# Side-chain swaps in a nanobody against ureidoglycolate hydrolase

The target is ureidoglycolate hydrolase from Pseudomonadota.

Target sequence: MTSESARLAGEVTVIQLTVEAATPEALAPFGAVIGRQAPVTPVSVDFYKGAVKMSYPARFVCDHPVEVTLAQMDRRAGEVRYMERHFQHTQSFLPLAGKPFVAVMAPPSDGDLPDLSQVRAFRFDGTAGFAMHLGTWHEFPFAVEDGTDLVVLLSSQTGYDLKAKDAVTEEAHGPDLDKKDIVARTGNVFRFELS

Starting nanobody sequence: QVQLVESGGGLVQAGGSLRLSCAASGFSVDNASAHWYRQAPGKEREWVAAILLGVGASHYADSVKGRFTISRDNAKNTVYLQMNSLKPEDTAVYYCNVKAYDDGGLLSDYWGQGTQVTVSS

Predicted starting complex, target first:
């Protein structure tokens, strides 16, 4: 039996990810940090005698109505089977209550799949959000604690693309969304420790 | 100023090939995408293919996968759709669409005028 035949018969290789701190420098290939640690200077306008300082750490790019959604997350197994990317918006995650979460991502790739050697897991401490670049590969964030809430900014097109998902593979391919079964396509699954 | 000009449509026999071009300039390729859509008479506009202009990643509607290839040449400010193994069902007006910031930094959704592709049996 060849390696390919064994993989088709359900054998899967586990890639263990180390969970890294979510710093602006480490995250730059994936997107922009939204928070005080973002490497941007507030605009120099004197709002309310300095009581309000505004900066533009990220830009939300979207071609359709923006959906402002609430994701109410409980802890789940730190395992990544599917990864997705967006062609029409810079999907963003904003924590509501200062609770940590883990984002698993790969930089935009020019190919049909993420570069598996570039998949990373980042722990956000709840004080900052994140706006992904167009094409950043990702899975939905993972709660470290039950009852972790995120505001998610996304395109209304994503919902339409998900409704057209393949019933067998659960992949979705539309004008915005490209969601792929990484295990089925590569024989690899990512795992990491939530903490 | 963003400008989109489509070309390359025409009449072709089934099994033939055409290459569509979309001259698309006046924007930063970073965080920009291009798409081809098509619309047949009496039908809704249908997404065909997408490309991220920065990294060059592409993907396709199932109905064209393996037959059509989207590509870009940023030096020439041009997006292409290579259409092979054409079928009568591919008959439509094809539209180029770019989603990008213009020179003023405003997010804009740009559409071309469309180019007719007719595939005869």
């Amino acid at each position: 039996m060849t390696s390919e035949s064994a993989r088709l018969a359900g054998e899967v290789t586990v890639i263990q990810l180390t969970v890294e701190a979510a710093t602006p420098e480490a995250l730059a290939p994936f997107g922009a940090v939204i928070g005080r640690q973002a490497p941007v200077t507030p605009v120099s306008v004197d709002f309310y005698k300095g009581a309000v300082k505004m900066s533009y750490p990220a830009r939300f790019v979207c071609d359709h109505p923006v959906e402002v959604t609430l994701a109410q997350m409980d802890r789940r197994a730190g395992e990544v089977r599917y990864m997705e990317r967006h062609f029409q918006h810079t999907q963003s995650f904003l924590p509501l209550a200062g609770k940590p979460f883990v984002a698993v991502m790969a930089p935009p790739s020019d190919g049909d799949l993420p570069d598996l050697s570039q998949v990373r897991a980042f722990r956000f401490d709840g004080t900052a959000g994140f706006a992904m670049h167009l094409g950043t590969w990702h899975e939905f964030p993972f709660a470290v604690e039950d009852g972790t809430d995120l505001v998610v900014l996304l395109s209304s097109q994503t919902g339409y693309d998900l409704k057209a998902k393949d019933a067998v593979t659960e992949e979705a391919h539309g004008p915005d969304l490209d969601k792929k079964d990484i295990v089925a396509r590569t024989g690899n699954v990512f795992r990491f420790e939530l903490s | 100023q963003v400008q989109l000009v489509e070309s390359g449509g025409g009449l072709v026999q089934a099994g033939g090939s055409l290459r569509l071009s979309c001259a698309a300039s006046g924007f930063s390729v970073d965080n920009a995408s291009a798409h081809w859509y098509r619309q047949a008479p009496g039908k809704e506009r249908e997404w065909v293919a997408a490309i991220l202009l920065g990294v060059g990643a592409s993907h396709y509607a199932d109905s064209v996968k393996g037959r059509f290839t989207i590509s870009r040449d940023n030096a020439k400010n041009t997006v292409y759709l290579q259409m092979n193994s054409l079928k009568p069902e591919d008959t439509a007006v094809y539209y180029c669409n770019v989603k990008a910031y213009d020179d003023g930094g405003l997010l804009s959704d740009y559409w071309g005028q469309g180019t007719q592709v007719t595939v005869s049996s």

Every structure and effect described here comes from a computed prediction of the interface, not from a measurement.

## CDR1 and CDR2

The first variant combines S33E in CDR1 with V55M in CDR2 (numbering is sequential along each chain). We would expect its binding to be far weaker than that of the starting design, which remains the running best. Originally, binder S33 hydrogen-bonds to the backbone of target F87, and binder V55 rests against target P108 and S109. After the swaps, the nanobody cannot be placed reliably on the target. The longer side chains may not fit against these loops, but neither swap can be blamed individually.

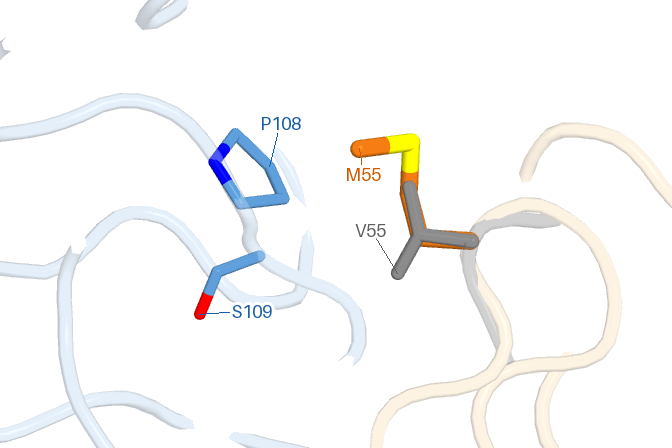
V55M beside target P108 and S109, with the variant laid onto the earlier pose, the old side chain in gray, the new one in orange and target residues in blue. Only one of the repeated predictions is pictured each time, with dashes for its possible hydrogen bonds; only those that persist from model to model count as bonds in the text.

## The CDR3 loop

Carrying L106I, the binder is predicted to be essentially unchanged in binding, and the swap is not kept. Neither leucine nor isoleucine makes a lasting contact with the target in this design, so moving the branch point of the side chain probably has little to disturb.

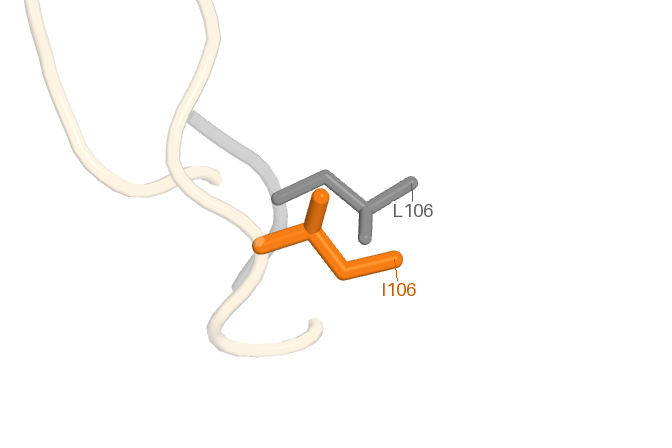
L106I in CDR3, with no target residue near enough to be drawn.

Y101N together with D102E gives what is probably a better binder by prediction, and this variant becomes the running best. Binder Y101 lies against target V61, whereas the smaller, polar N101 lies against target R59. Binder D102 has no stable partner, while the longer E102 just reaches the same arginine. Elsewhere, binder D62 gains a hydrogen bond to target H173. Polar and acidic groups plausibly suit the surroundings of an arginine, although no salt bridge appears and the two swaps are not tested separately.

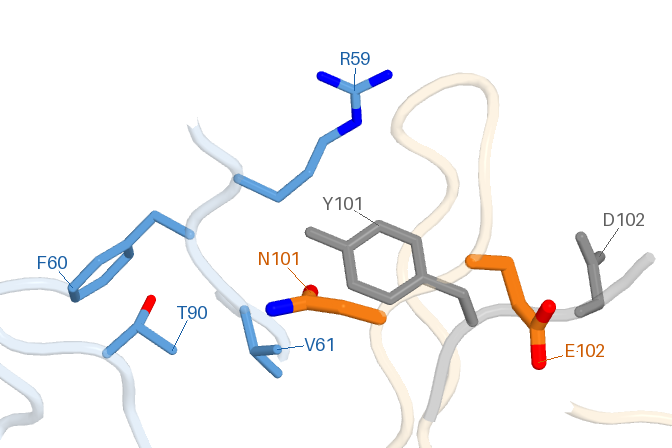
Y101N and D102E near target R59, F60, V61 and T90, with the old binder laid onto the new pose.

With D103G applied, modelled binding is maintained, and the running best stays as it is. Binder D103 only grazes target R59, and glycine makes no steady contact. The aspartate's charge therefore seems to contribute little from this position.

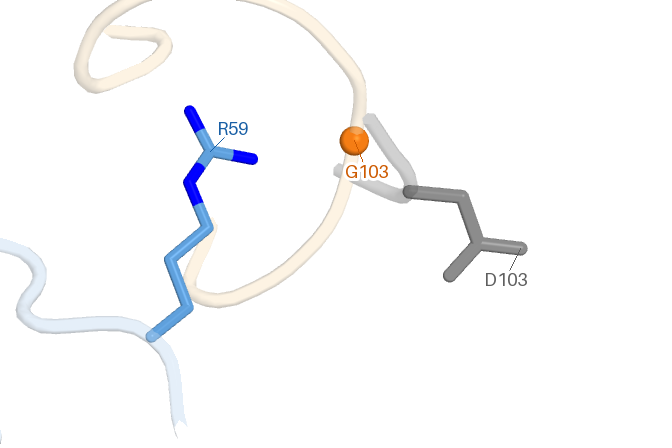
D103G near target R59.

## Around target F87, Q88 and L134

The CDR1 swap N31E is classed as reducing predicted affinity and is set aside. Binder N31 hydrogen-bonds to the backbone of target L134, a residue that glutamate merely brushes. The bond between binder D62 and target H173 also disappears. An asparagine amide can donate a hydrogen bond and a carboxylate cannot, which may explain the cost in this pose.

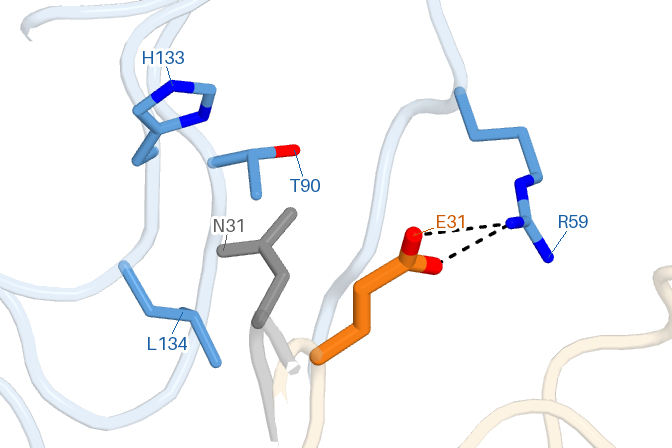
N31E among target R59, T90, H133 and L134.

For the H35S variant, we would expect weaker binding than the running best's, so histidine stays. The ring of binder H35 sits against target F87 and Q88, while serine keeps only a marginal contact with Q88. Serine is probably too short to fill the space beside this loop.

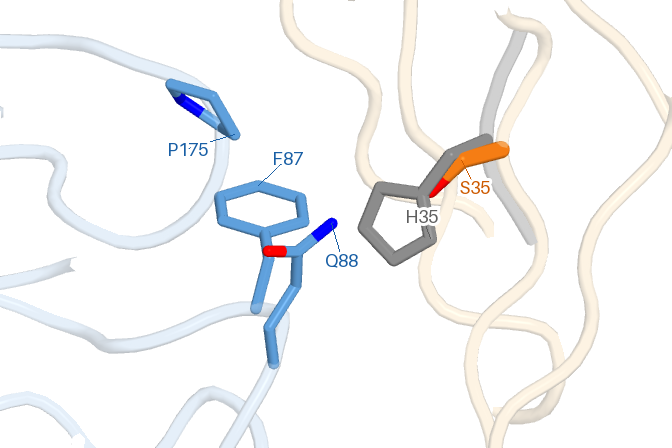
H35S near target F87, Q88 and P175.

Carrying S33V, the binder is improved in predicted binding and becomes the running best. Serine's hydrogen bond to the backbone of target F87 gives way to valine packing against that residue. A compact nonpolar side chain plausibly suits the phenylalanine, though the neighbours also rearrange. Binder H35 trades packing against target Q88 for a hydrogen bond to it and gains contact with target P175, while binder Y37 loses its own bond to Q88. Binder N31 releases the backbone of target L134 and settles against target V61.

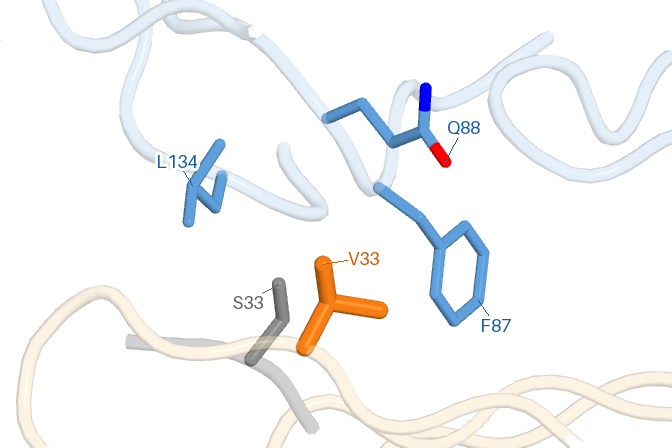
S33V beside target F87, Q88 and L134.

L52N, in CDR2, is predicted to make a far worse binder and is dropped. Binder L52 contacts both F87 and L134 of the target, whereas the asparagine variant has no dependable bound position. The two side chains are similar in size, so the likely problem is a polar amide placed against two hydrophobic residues.

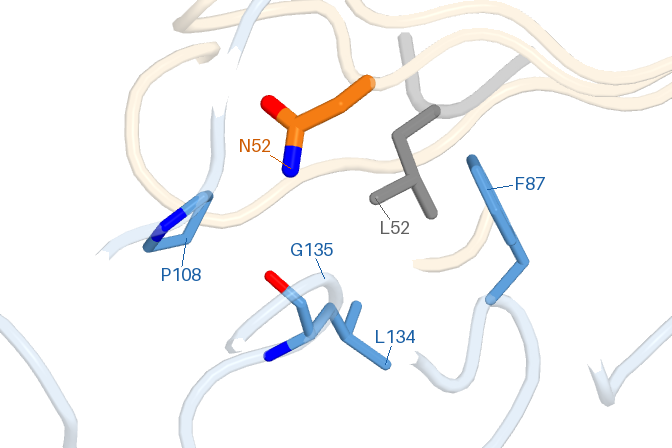
L52N with target F87, P108, L134 and G135.

With A57V applied, binding is expected to be greatly reduced, and alanine is retained. The methyl group of binder A57 lies against target F87, but with valine the prediction does not settle on a trustworthy complex. Both residues are nonpolar, which suggests that this position lacks room for a branched side chain.

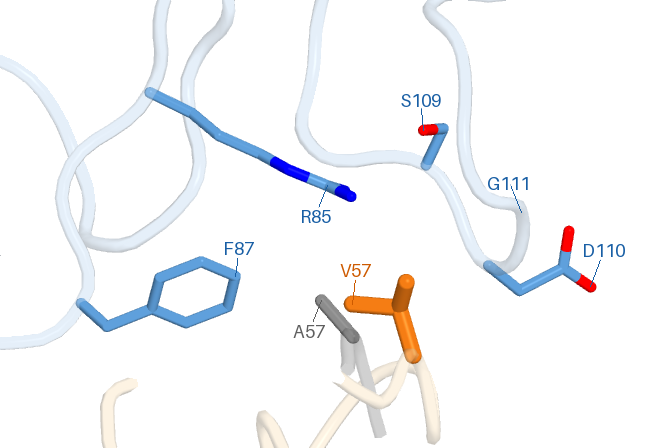
A57V near target R85, F87, S109 and D110.

## The target's R59–H64 loop and neighbouring surfaces

The variant pairing G104Y with L107I is classed as sharply reducing predicted affinity, and neither swap is kept. The backbone of binder G104 hydrogen-bonds to target R59, which tyrosine only skims. Binder L107 nestles against target V61, C62, D63 and Q88 and forms a backbone-to-backbone hydrogen bond with C62. Isoleucine stays against V61, C62 and D63 but loses both Q88 and that bond. Binder L106 also leaves target H64, while binder H35 regains packing against target Q88. Losing glycine's flexibility or adding a branch next to the backbone could each unsettle CDR3, and this variant cannot distinguish the two.

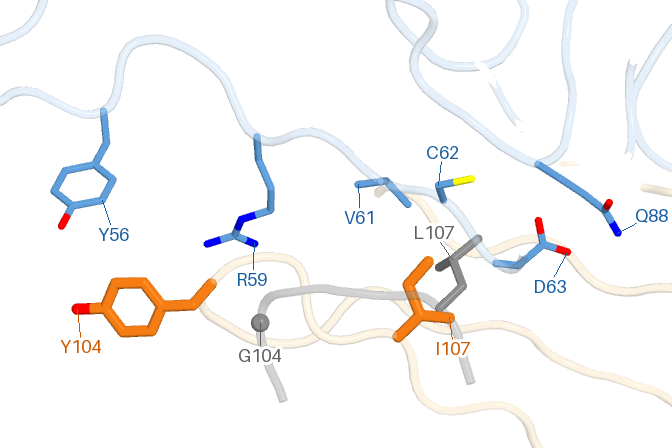
L107I and G104Y with target Y56, R59, V61, C62, D63 and Q88.

For the variant with H59Q and L107S, we would expect binding to be weaker than that of the running best, which stands. Binder H59 contacts target F87, H173 and D178 and hydrogen-bonds to the backbone of target G174. Glutamine preserves all of this except the H173 contact and adds a bond to the backbone of target L177. Serine at 107 gives up leucine's packing and backbone bond, retaining only a faint touch on target F60 and V61. Contacts also shift elsewhere, with binder N31 returning from target V61 to the backbone of target L134. The missing leucine seems the likelier cause, but neither swap is isolated.

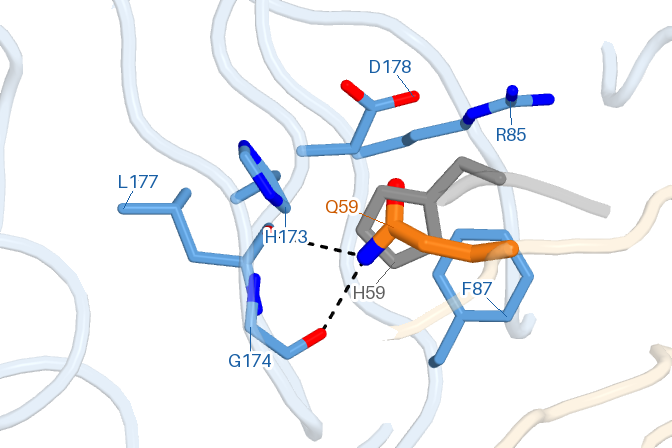
H59Q among target F87, H173, G174, L177 and D178.

Carrying N31E, now on the background that includes V33, the binder is greatly improved in predicted binding and becomes the running best. Binder N31 simply rests against target V61, whereas E31 forms a salt bridge with target R59. In the framework, binder K65 loses both a salt bridge with target D112 and an unfavourable approach to target K180.

The same swap lowers predicted affinity on the earlier background, and the two backgrounds differ only by S33V. A reasonable inference is that, alongside serine, glutamate displaces a useful backbone hydrogen bond and gains little. Alongside valine, that bond is already gone and the carboxylate can reach the arginine.

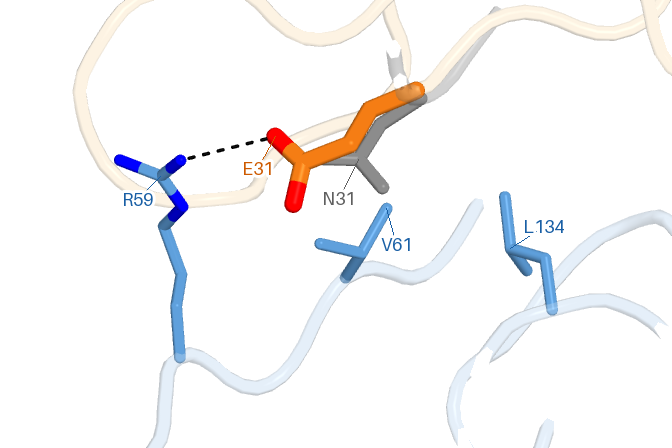
N31E with target R59, V61 and L134.

G104R is probably a neutral change for modelled binding and is not adopted. In the running best, binder G104 now makes only glancing contact with target R59 and F60. Arginine adds an equally light touch on target Y56. The position seems peripheral in this pose, which would explain why a large, positive side chain is tolerated near a target arginine.

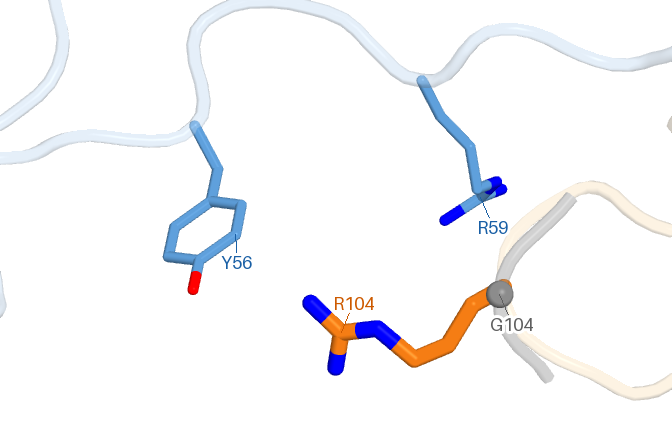
G104R near target Y56 and R59.

With K99L applied, computed binding falls steeply, so lysine stays. Binder K99 lies along target Q88, and leucine contacts both Q88 and target D63. However, binder D109 now sits close to the like-charged target D63. Two hydrogen bonds from the binder backbone also vanish, those from S58 to target R85 and from G105 to target C62. Lysine's positive charge may offset the neighbouring acids even without a salt bridge, a role that leucine cannot fill.

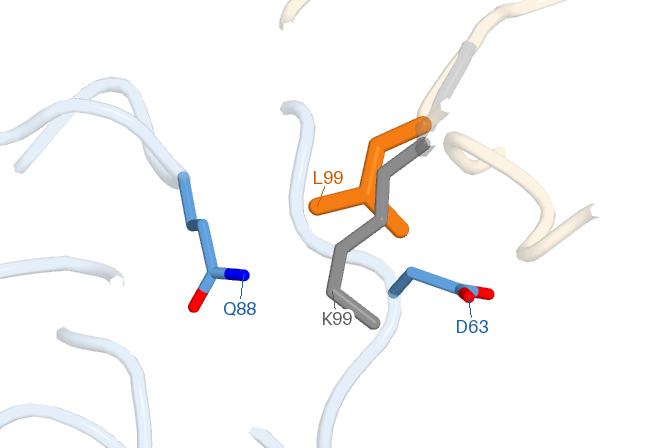
K99L beside target D63 and Q88.

L107V is classed as strongly reducing predicted affinity and is discarded. Like isoleucine, valine keeps contact with target V61, C62 and D63 but loses target Q88 and the backbone bond to C62. The backbone bonds from binder S58 and G105 go too, although binder K99 gains contact with target D63. This single swap shows that position 107 matters in its own right. Leucine branches farther from the backbone than valine or isoleucine, which may let it reach Q88 while the main chains stay paired.

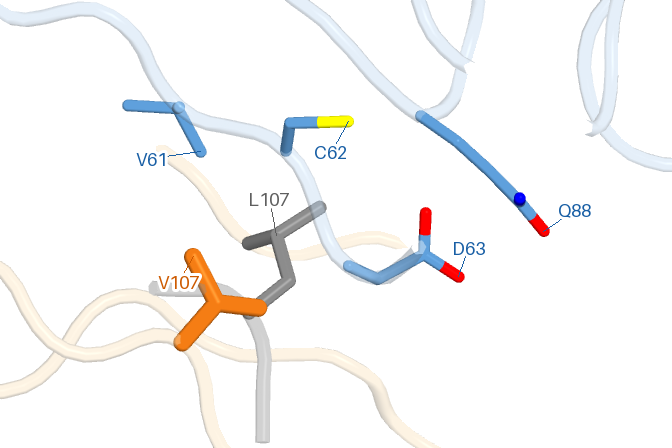
L107V with target V61, C62, D63 and Q88.

For the variant combining A57P and L106I, we would expect far weaker binding than the running best's, and neither swap is carried forward. Proline keeps alanine's contact with target F87 and adds target S109, while binder V55 comes away from target P108. At binder position 106, leucine and isoleucine both rest on target H64. These modest changes do not explain so large a drop. Proline may distort CDR2, consistent with the sensitivity seen for A57V. L106I cannot be cleared, however, because its neutral result comes from a design in which it lacks steady target contact.

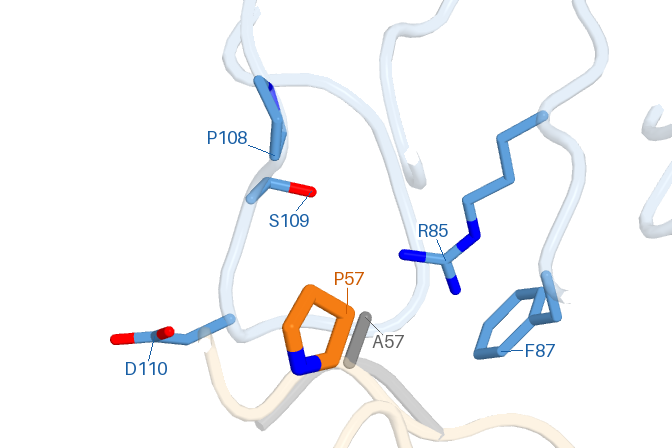
A57P near target R85, F87, P108, S109 and D110.

## The interface as a whole

The overall best design carries N31E, S33V, Y101N and D102E, and it is predicted to bind far better than the starting nanobody, with a confidently modelled interface.

Final nanobody sequence: QVQLVESGGGLVQAGGSLRLSCAASGFSVDEAVAHWYRQAPGKEREWVAAILLGVGASHYADSVKGRFTISRDNAKNTVYLQMNSLKPEDTAVYYCNVKANEDGGLLSDYWGQGTQVTVSS

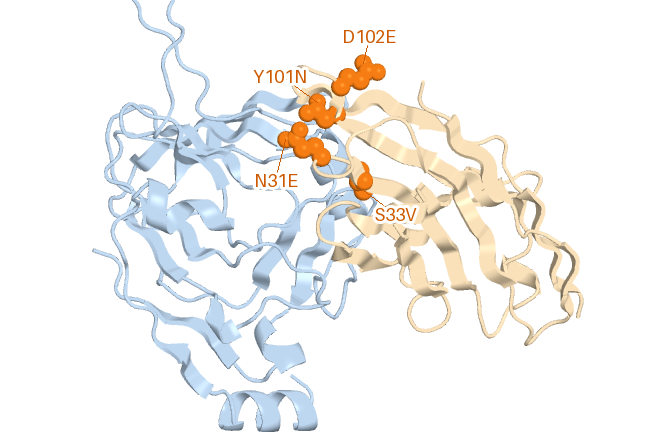
The final complex, with the target in pale blue, the binder in pale orange and the side chains that differ from the start as orange spheres.

The predictions favor a close-fitting nonpolar cluster around target F87, supplied by binder V33, A50, L52 and A57. Position 33 suits a compact hydrophobic residue, position 52 prefers leucine to a polar amide, and position 57 does best as alanine. Beside this cluster, binder H35 hydrogen-bonds to target Q88, while binder W47 and H59 cover the target's H173–P175 loop.

Along the target's R59–H64 loop, the predictions favor leucine at binder position 107, backbone bonds from binder G105 and L107 to target C62, and lysine at binder position 99 near the acidic target D63. Glutamate at binder position 31 pairs with target R59, but it helps only on the background containing V33. Binder N101 and E102 are favored as a pair, and positions 103 and 104 tolerate the single swaps tried.

The predictions argue against shortening binder H35, making position 52 polar, enlarging position 57, replacing K99 with a nonpolar residue, or putting a short or β-branched side chain at position 107.